# Side-chain changes in a minibinder against a Spirochaetota glyoxalase

A phenylalanine on a target helix was the most distinctive residue of this site on a Spirochaetota glyoxalase. It lay beside a small alanine, a short way along the helix from several acidic residues. A 90-residue minibinder addressed this surface mainly through its first two helices. All structures and binding outcomes here were computed, and none was checked by experiment.

Target sequence: MSINARFVHINIVTENVDRLVVFYQKVFGCKKIGSDRDLKGKWFDEATSIPNAHVQGCHLLMPGYDENGPTIEVFSYKTPYTGNNKLINASGFSHIAFIVDNVDLALDEIIAFGGSRLGETVSTEINGIGNIKFVYAKDPDGNIIELQSWKK

Starting binder: RRRRSFSDEESEDEEEYLEEAIERLAALLKRYVRELKELKASGDDDEEEEESLRQRIAYLQALIKYLKSNSKNEGTSEYIEEAEEMFLYN

Folding the sequences together gives this model.
């Protein structure tokens, strides 16, 4: 038995919310949902364990779901901490994935909107599931995205 | 530069970002058209690569037209016209 849970979002911290929002809207069809966020105060300092925390941003509904689907939460902090390399084999949250109709075309769109290719496009058979074609890419902030398509 | 002015700054920033994306797509379209011409001229019988290039070209043409219908960008017309001419005469 496990707890009753429903997945709701992954968060991206960025120094340029507007650019990243446009990227996910134009490339993946994510849509702004709910009101813009502007969070600060003692309660938020306590929640984050950051003194004088102040965050602004929004939620983007992921494609392929109704209004109750998961989102990407895109936040910027007034006092950011700049991270290091976003390596695919680094510990922690690694990447998000999208099923797309054509991996090569989706990668072209990612690059056009300021992203980049991480590795080579490959195809392989997954026993009992089908043939997958996939590539790893990066959004404009260097966050890693997996693009995949399936054939049976 | 995170938030300068609420609506006017966002609209101008998005329009500029979209225009840059269209320019990159147009440049990529021109590259794929050149690659297809070179492949056909070489006599290399690689049907899979030729079909892949044709699909990419067709998609980029449609995408650029779609984005331009939602934008005032005219700086990429040259690349689009070249690609369309190639498809019409091939």

The phenylalanine was target F113, the alanine A112, and the acids D104, D108 and E109. Each round changed residues of the binder and compared the variant with the reference, the best design up to that point.

## Round 1: Y32→H + Y59→H + T76→R

Y32, in helix 1, lay against target D108 and hydrogen-bonded to it. Y59, in helix 2, rested on target L105 and hydrogen-bonded to E109. T76, in helix 3, made no lasting contact.

The variant came out ahead in the prediction and became the reference. Both histidines preserved the tyrosines' contacts, while R76 stayed off the target. Binder L28 gained target I111, although binder E14 and L18 lost contacts and R56 lost its salt bridge to target D104. Shorter rings that still donate hydrogen bonds may have fitted the acids better, but no change was tested alone.

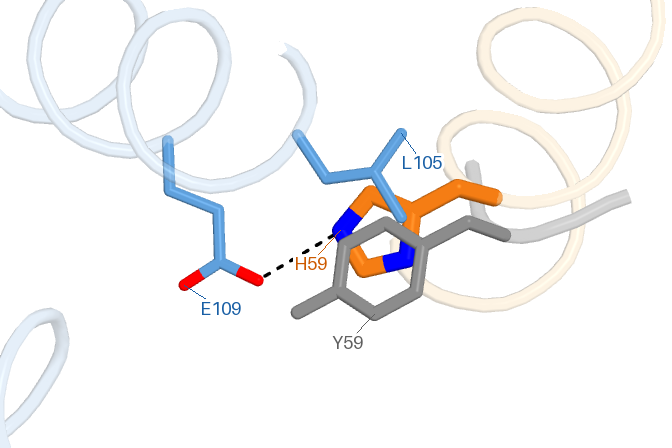
Y59→H beside target L105 and E109, with the old side chain in gray, the new one in orange and target residues in blue. These views use one predicted model apiece and draw its polar contacts as dashes; only those that persist from model to model count as bonds in the text.

## Round 2: F6→Y + Y17→K + L28→I

The loop residue F6 had no stable partner. In helix 1, Y17 lay against target R19, V22 and F113 and hydrogen-bonded to the F113 backbone, while L28 met target D108 and I111.

This combination underperformed badly in silico, and the binder could not be placed reliably. Lysine removed an aromatic ring from a largely hydrophobic patch and may have been repelled by target R19, though the other changes could also have contributed.

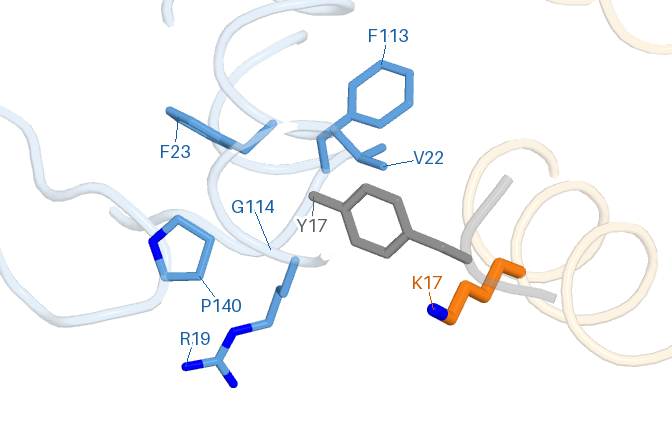
Y17→K with target R19, V22, F23 and F113.

## Round 3: E10→A + R56→F

The loop residue E10 sat near the like-charged target D18. R56, in helix 2, lay along target D104 and L105.

The pair was expected to reduce affinity sharply, and no dependable binding geometry emerged. Removing a repulsion should have been harmless, so the likelier cost was replacing a flexible cation with a rigid nonpolar ring beside the target's acids.

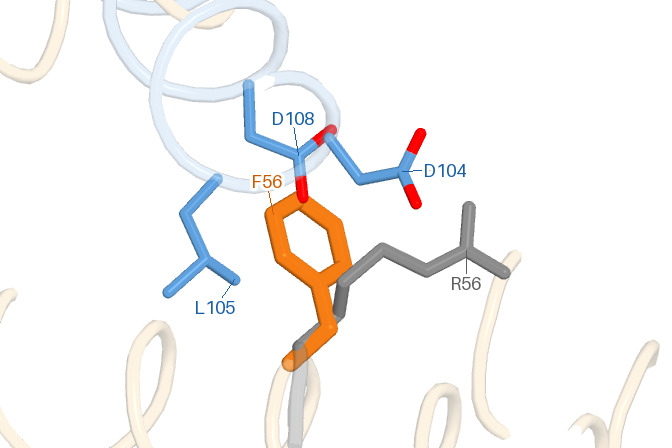
R56→F, overlaid on the earlier pose, with target D104, L105 and D108.

## Round 4: Y17→V + L25→Y + H59→N

Y17 covered target R19, V22 and F113, and L25, also in helix 1, contacted target A112. H59 met target L105 and hydrogen-bonded to E109.

The prediction put this variant far behind, with its placement uncertain. Valine and asparagine may have been too small to replace the rings they displaced, but their effects could not be separated from that of Y25.

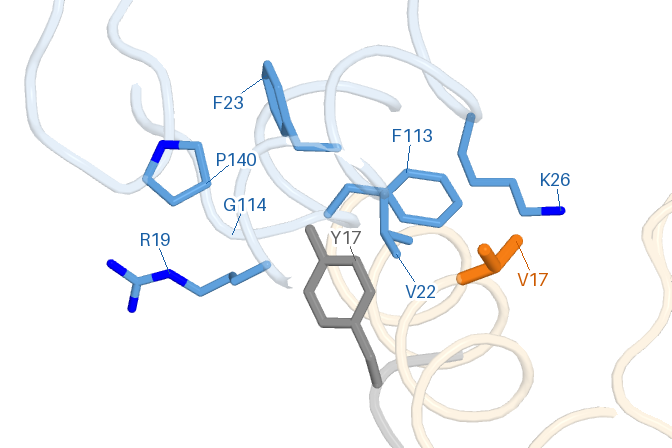
Y17→V, overlaid on the earlier pose, with target R19, V22 and F113.

## Round 5: Y17→F + H59→F + L60→M

Y17 and H59 each combined ring contact with a hydrogen bond, to the target F113 backbone and E109 respectively. L60, in helix 2, only grazed target D108.

A much weaker binder was expected, again without a settled pose. Phenylalanine kept a ring at both positions but offered no side-chain hydrogen bond, suggesting that shape alone was insufficient at one or both. The effect of M60 was unresolved.

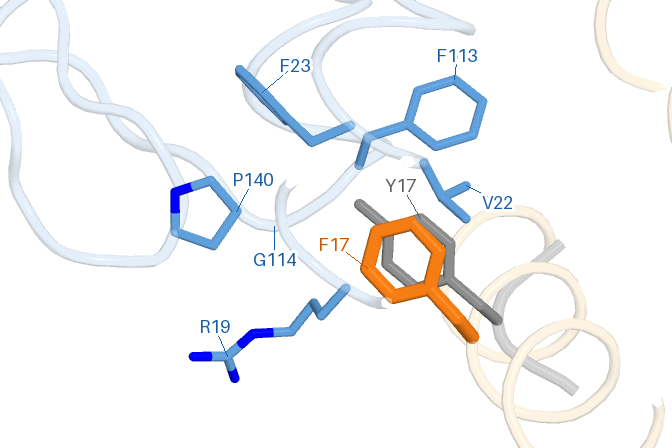
Y17→F with target R19, V22, F113 and G114.

## Round 6: E10→S + L25→V

E10 still lay close to the negative charge of target D18, and L25 rested against target A112.

The variant outperformed the reference by a wide margin in silico and replaced it. S10 made no persistent contact, and V25 retained target A112. Binder R24 gained target G114, while binder L63 moved from target E109 to F113. Relief of the repulsion, a closer seating of helix 1, or both may have been responsible. The result also made R56→F the more probable liability in round 3.

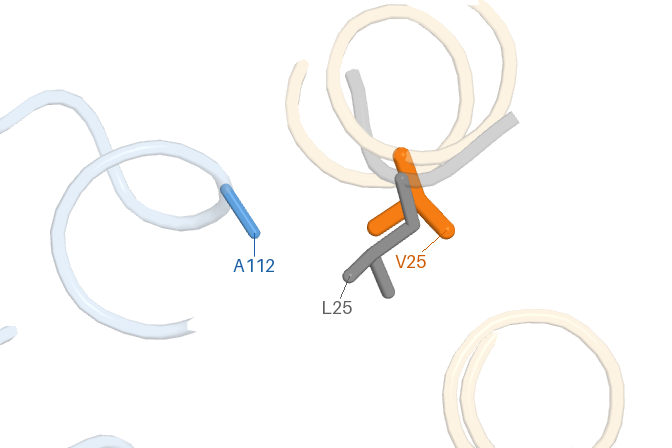
L25→V beside target A112.

## Round 7: E20→Y + L67→V

E20, in helix 1, had no regular contact with the target. L67, in helix 2, lay against target F113.

These changes were expected to reduce affinity greatly. Y20 merely brushed target G114, V67 no longer reached F113, and the binder shifted, forming a salt bridge from its E14 to target K26. Valine was probably too short to cover the target's ring, although Y20 could also have driven the shift.

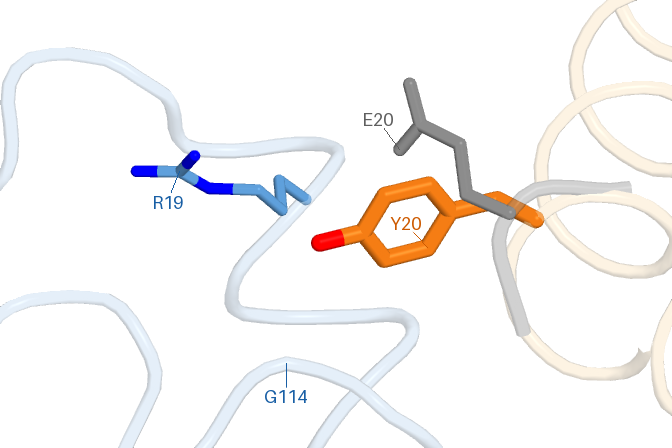
E20→Y with target R19 and G114.

## Round 8: E20→V + A21→F + S52→A

E20 was not engaged, whereas its neighbor A21 sat against target F113. S52, in helix 2, hydrogen-bonded to target D104.

The variant came out far behind in the prediction. V20 and A52 stayed clear of the target. F21 reached target V22 and F113, but binder Y17 lost both its ring contact and its hydrogen bond with F113. Binder R24 found new backbone partners in target I111 and G115, and binder R56 approached the like-charged target R117. The added ring seemed to have crowded Y17 out.

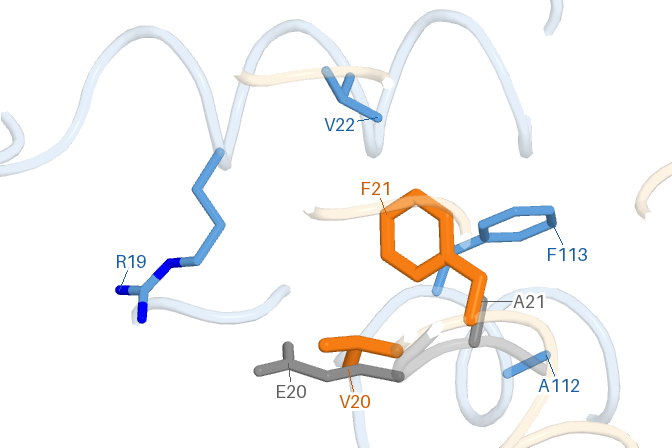
A21→F and E20→V with target R19, V22, A112 and F113.

## Round 9: R24→W + L28→I + S52→H

R24, in helix 1, hydrogen-bonded to the target A112 backbone and lay across A112 and G114. L28 met target D108 and I111, and S52 bonded to target D104.

In silico, the variant underperformed severely and had no reliable pose. Arginine suits the exposed carbonyls at the end of a helix, an interaction tryptophan would struggle to reproduce. However, L28→I had also been present in the round 2 setback.

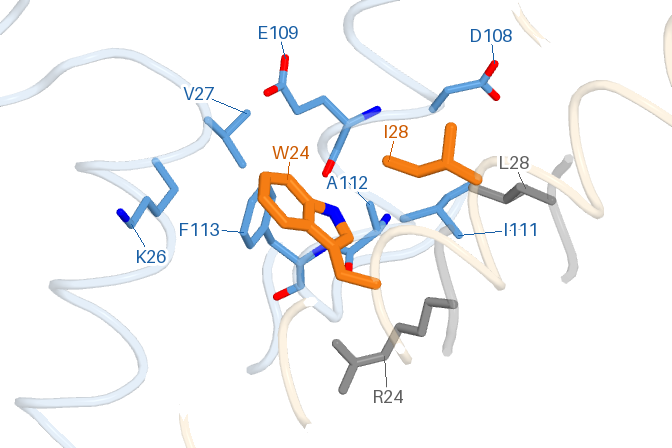
R24→W and L28→I, overlaid on the earlier pose, with target D108, I111, A112 and F113.

## Round 10: E50→I + S52→I

Both positions lay in helix 2. E50 had no consistent partner, and S52 supplied a hydrogen bond to target D104.

The variant was expected to be a stronger binder and became the reference. I50 stayed off the target, while I52 rested against D104. Binder H59 and L60 gained packing with target E109 and D108 respectively, though binder R56 came near target R117. Closer packing along helix 2 apparently outweighed the lost hydrogen bond, something the small alanine of round 8 had not provided.

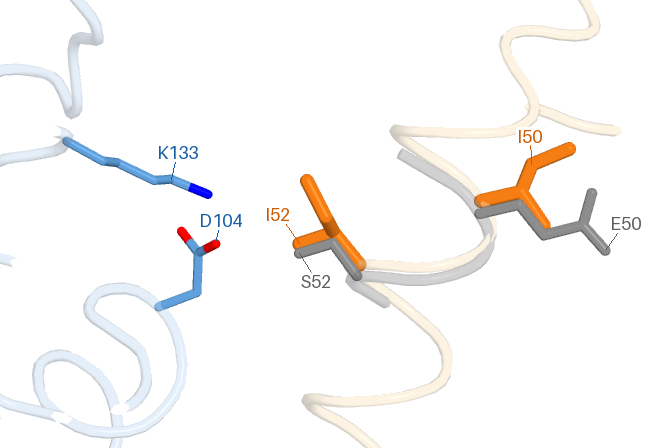
S52→I and E50→I with target D104 and K133.

## Round 11: R24→G + V25→F

R24 held the target A112 backbone and contacted G114. V25 by now touched target A112 only lightly.

A large drop in affinity was predicted, and the binder's position became uncertain. Glycine removed the arginine's interactions and may have destabilized helix 1, while the contribution of the bulky F25 could not be separated.

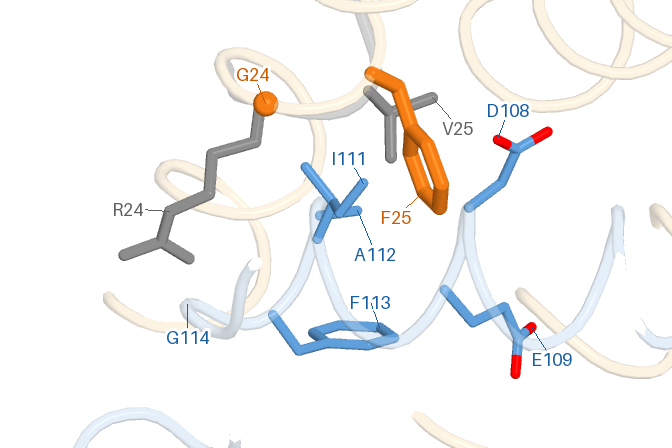
R24→G and V25→F with target E109, A112, F113 and G114.

## Round 12: R24→G + Q55→M + L60→E

R24 bridged target A112 and G114. In helix 2, Q55 skimmed target N102 and L105, and L60 lay against target D108.

This set also finished far behind in the prediction, lacking a trustworthy pose. Besides losing the arginine, it placed a carboxylate where leucine had met D108, a plausible second penalty.

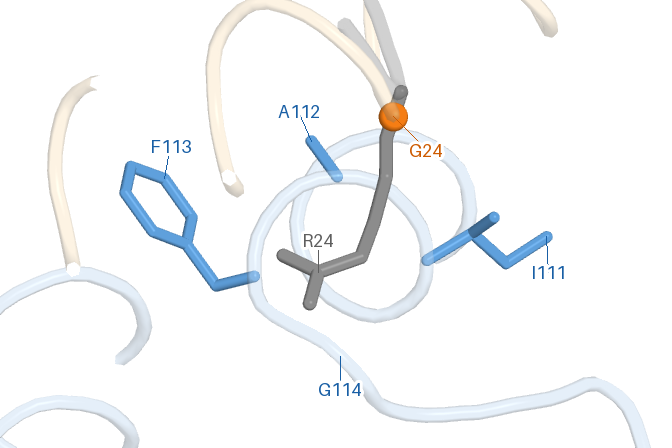
R24→G, overlaid on the earlier pose, with target I111, A112, F113 and G114.

## Round 13: E12→P + D13→A

Near the start of helix 1, E12 made no lasting contact and D13 sat close to the like-charged target D18.

Predicted affinity was essentially unchanged, and the reference was kept. Neither new residue engaged the target. Either this repulsion mattered little, or the proline offset the benefit of removing it.

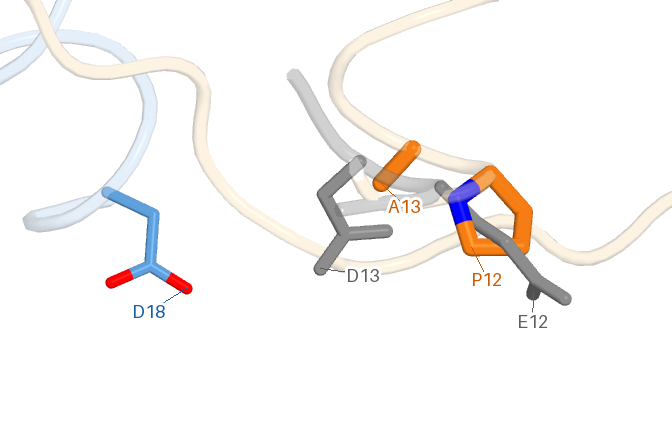
D13→A and E12→P near target D18.

## Round 14: V25→F + L63→M

V25 had slight contact with target A112, as L63, in helix 2, did with target E109 and A112.

The variant came out level in the prediction and was not adopted. F25 spread across target E109, A112 and F113, M63 only grazed E109, and binder R24 lost target G114. Position 25 could therefore hold a ring, at least alongside M63, which pointed to R24→G as the likelier cause in round 11.

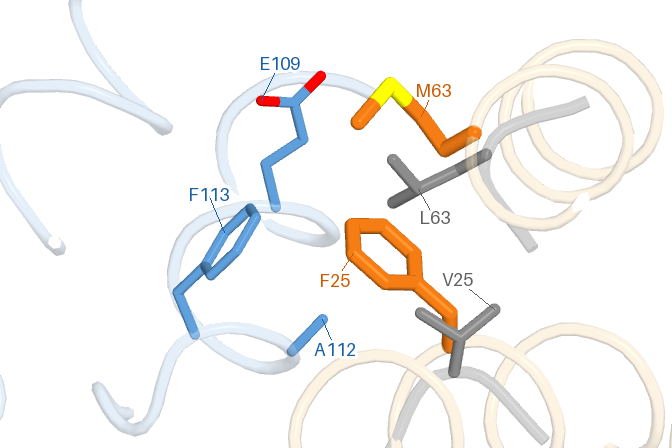
V25→F and L63→M with target E109, A112 and F113.

## Round 15: F6→W + S7→Y

In the current reference, the loop residue F6 lay against target V17, D36 and G57. S7 had no stable partner.

The two designs performed about equally in silico, so the reference stood. W6 met target Q56 instead, and Y7 brushed target V17, D18, K32, D36 and C58. The loop appeared able to exchange peripheral contacts at little cost.

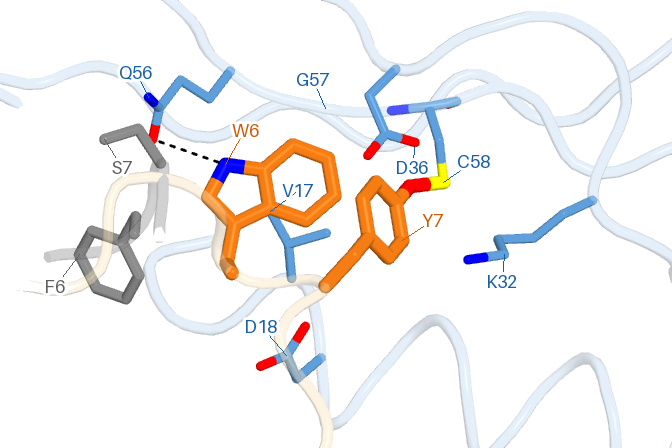
F6→W and S7→Y, with the old binder overlaid on the new pose, beside target V17, D18, D36, Q56 and G57.

## Round 16: H59→F + L60→I

H59 lay against target L105 and E109 and hydrogen-bonded to the latter. L60 contacted target D108.

The variant was expected to be a far weaker binder. F59 and I60 kept the packing, but the hydrogen bond disappeared and binder L67 lost target F113. Covering a carboxylate with a ring unable to bond to it was a likely cost, although branching at position 60 may also have disturbed the helix.

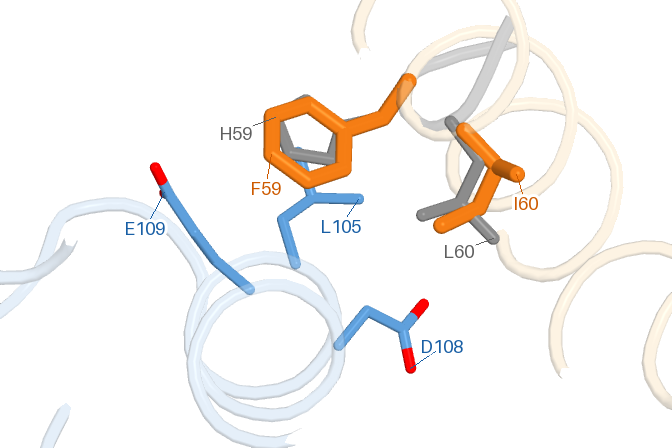
H59→F and L60→I with target L105, D108 and E109.

## Round 17: R3→S + H32→Y + H59→Y

The loop residue R3 had no regular target contact. H32 hydrogen-bonded to target D108, and H59 to target E109 while also resting on L105 and E109.

Restoring the starting tyrosines, together with S3, left the variant far behind in the prediction. Both hydrogen bonds survived, Y32 added packing with D108, Y59 lost packing with E109, and S3 remained unengaged. These small differences did not explain so large a loss, but the direction agreed with round 1 in favoring the histidine pair.

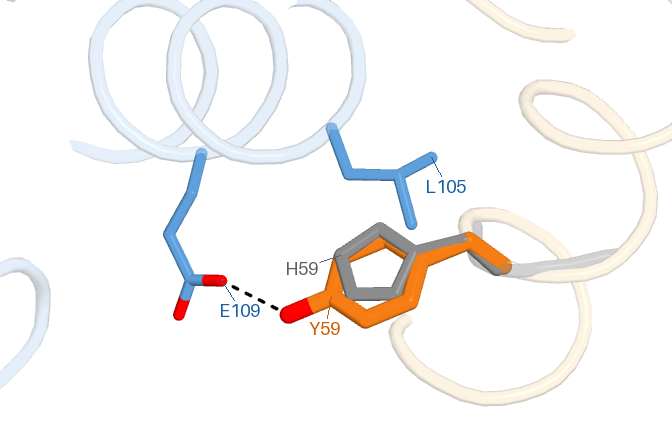
H59→Y with target L105 and E109.

## Round 18: L28→I + L63→A

L28 lay against target D108 and I111, while L63 made only glancing contact with target E109 and A112.

The changes were expected to reduce affinity substantially, and the binder could not be positioned with confidence. Every variant containing L28→I had lost its pose, suggesting that branching near the backbone fitted poorly here. It was never tested alone, however, and A63 may have weakened the binder's own helix packing.

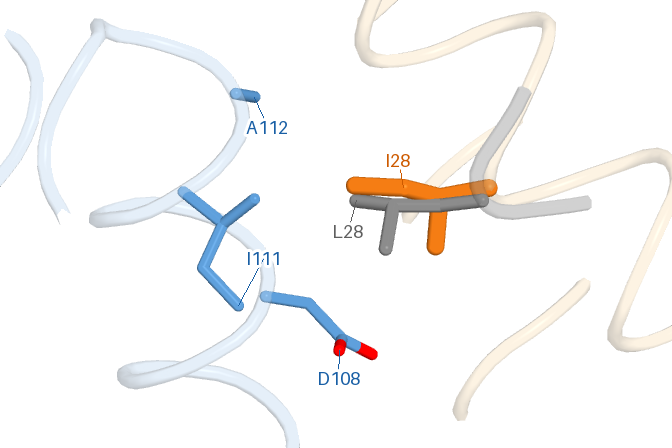
L28→I with target D108, I111 and A112.

## The resulting design and the target's preferences

The best design was the reference from round 10, carrying E10→S + L25→V + Y32→H + E50→I + S52→I + Y59→H + T76→R. It came out far ahead of the starting binder in the prediction, with a confidently modelled interface.

Final binder: RRRRSFSDESSEDEEEYLEEAIERVAALLKRHVRELKELKASGDDDEEEIEILRQRIAHLQALIKYLKSNSKNEGRSEYIEEAEEMFLYN

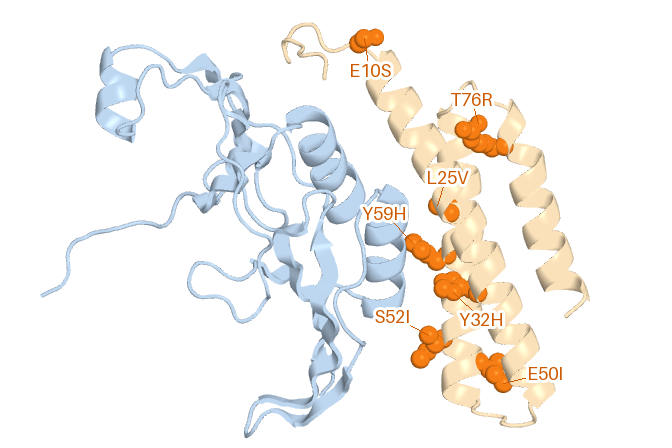
The final complex, with the target in pale blue, the binder in pale orange and side chains differing from the start as orange spheres.

Since changes were always combined, preferences at single positions remained inferences. Around target F113, the predictions favored binder Y17 for ring contact and a backbone hydrogen bond, a small A21 that left it room, and an L67 long enough to reach the target's ring. They favored R24 against the target A112 backbone and L28 against target D108 and I111.

Along the target's acidic stretch, the predictions favored compact hydrogen-bonding rings, with H32 at target D108 and H59 at target E109. Binder R56 supplied a positive charge, finally paired with target D108, while I52 and L60 provided aliphatic packing against target D104 and D108. A neutral residue at binder position 10, near target D18, accompanied the largest predicted gain. Binder positions 6, 7, 12, 13 and 25 appeared more permissive.

The predictions disfavored variants that replaced Y17, R24 or R56, enlarged A21, shortened L67, or put isoleucine at 28, phenylalanine at 59 or an acid at 60. Added contacts alone did not ensure higher predicted affinity, least of all when they displaced the interactions around target F113.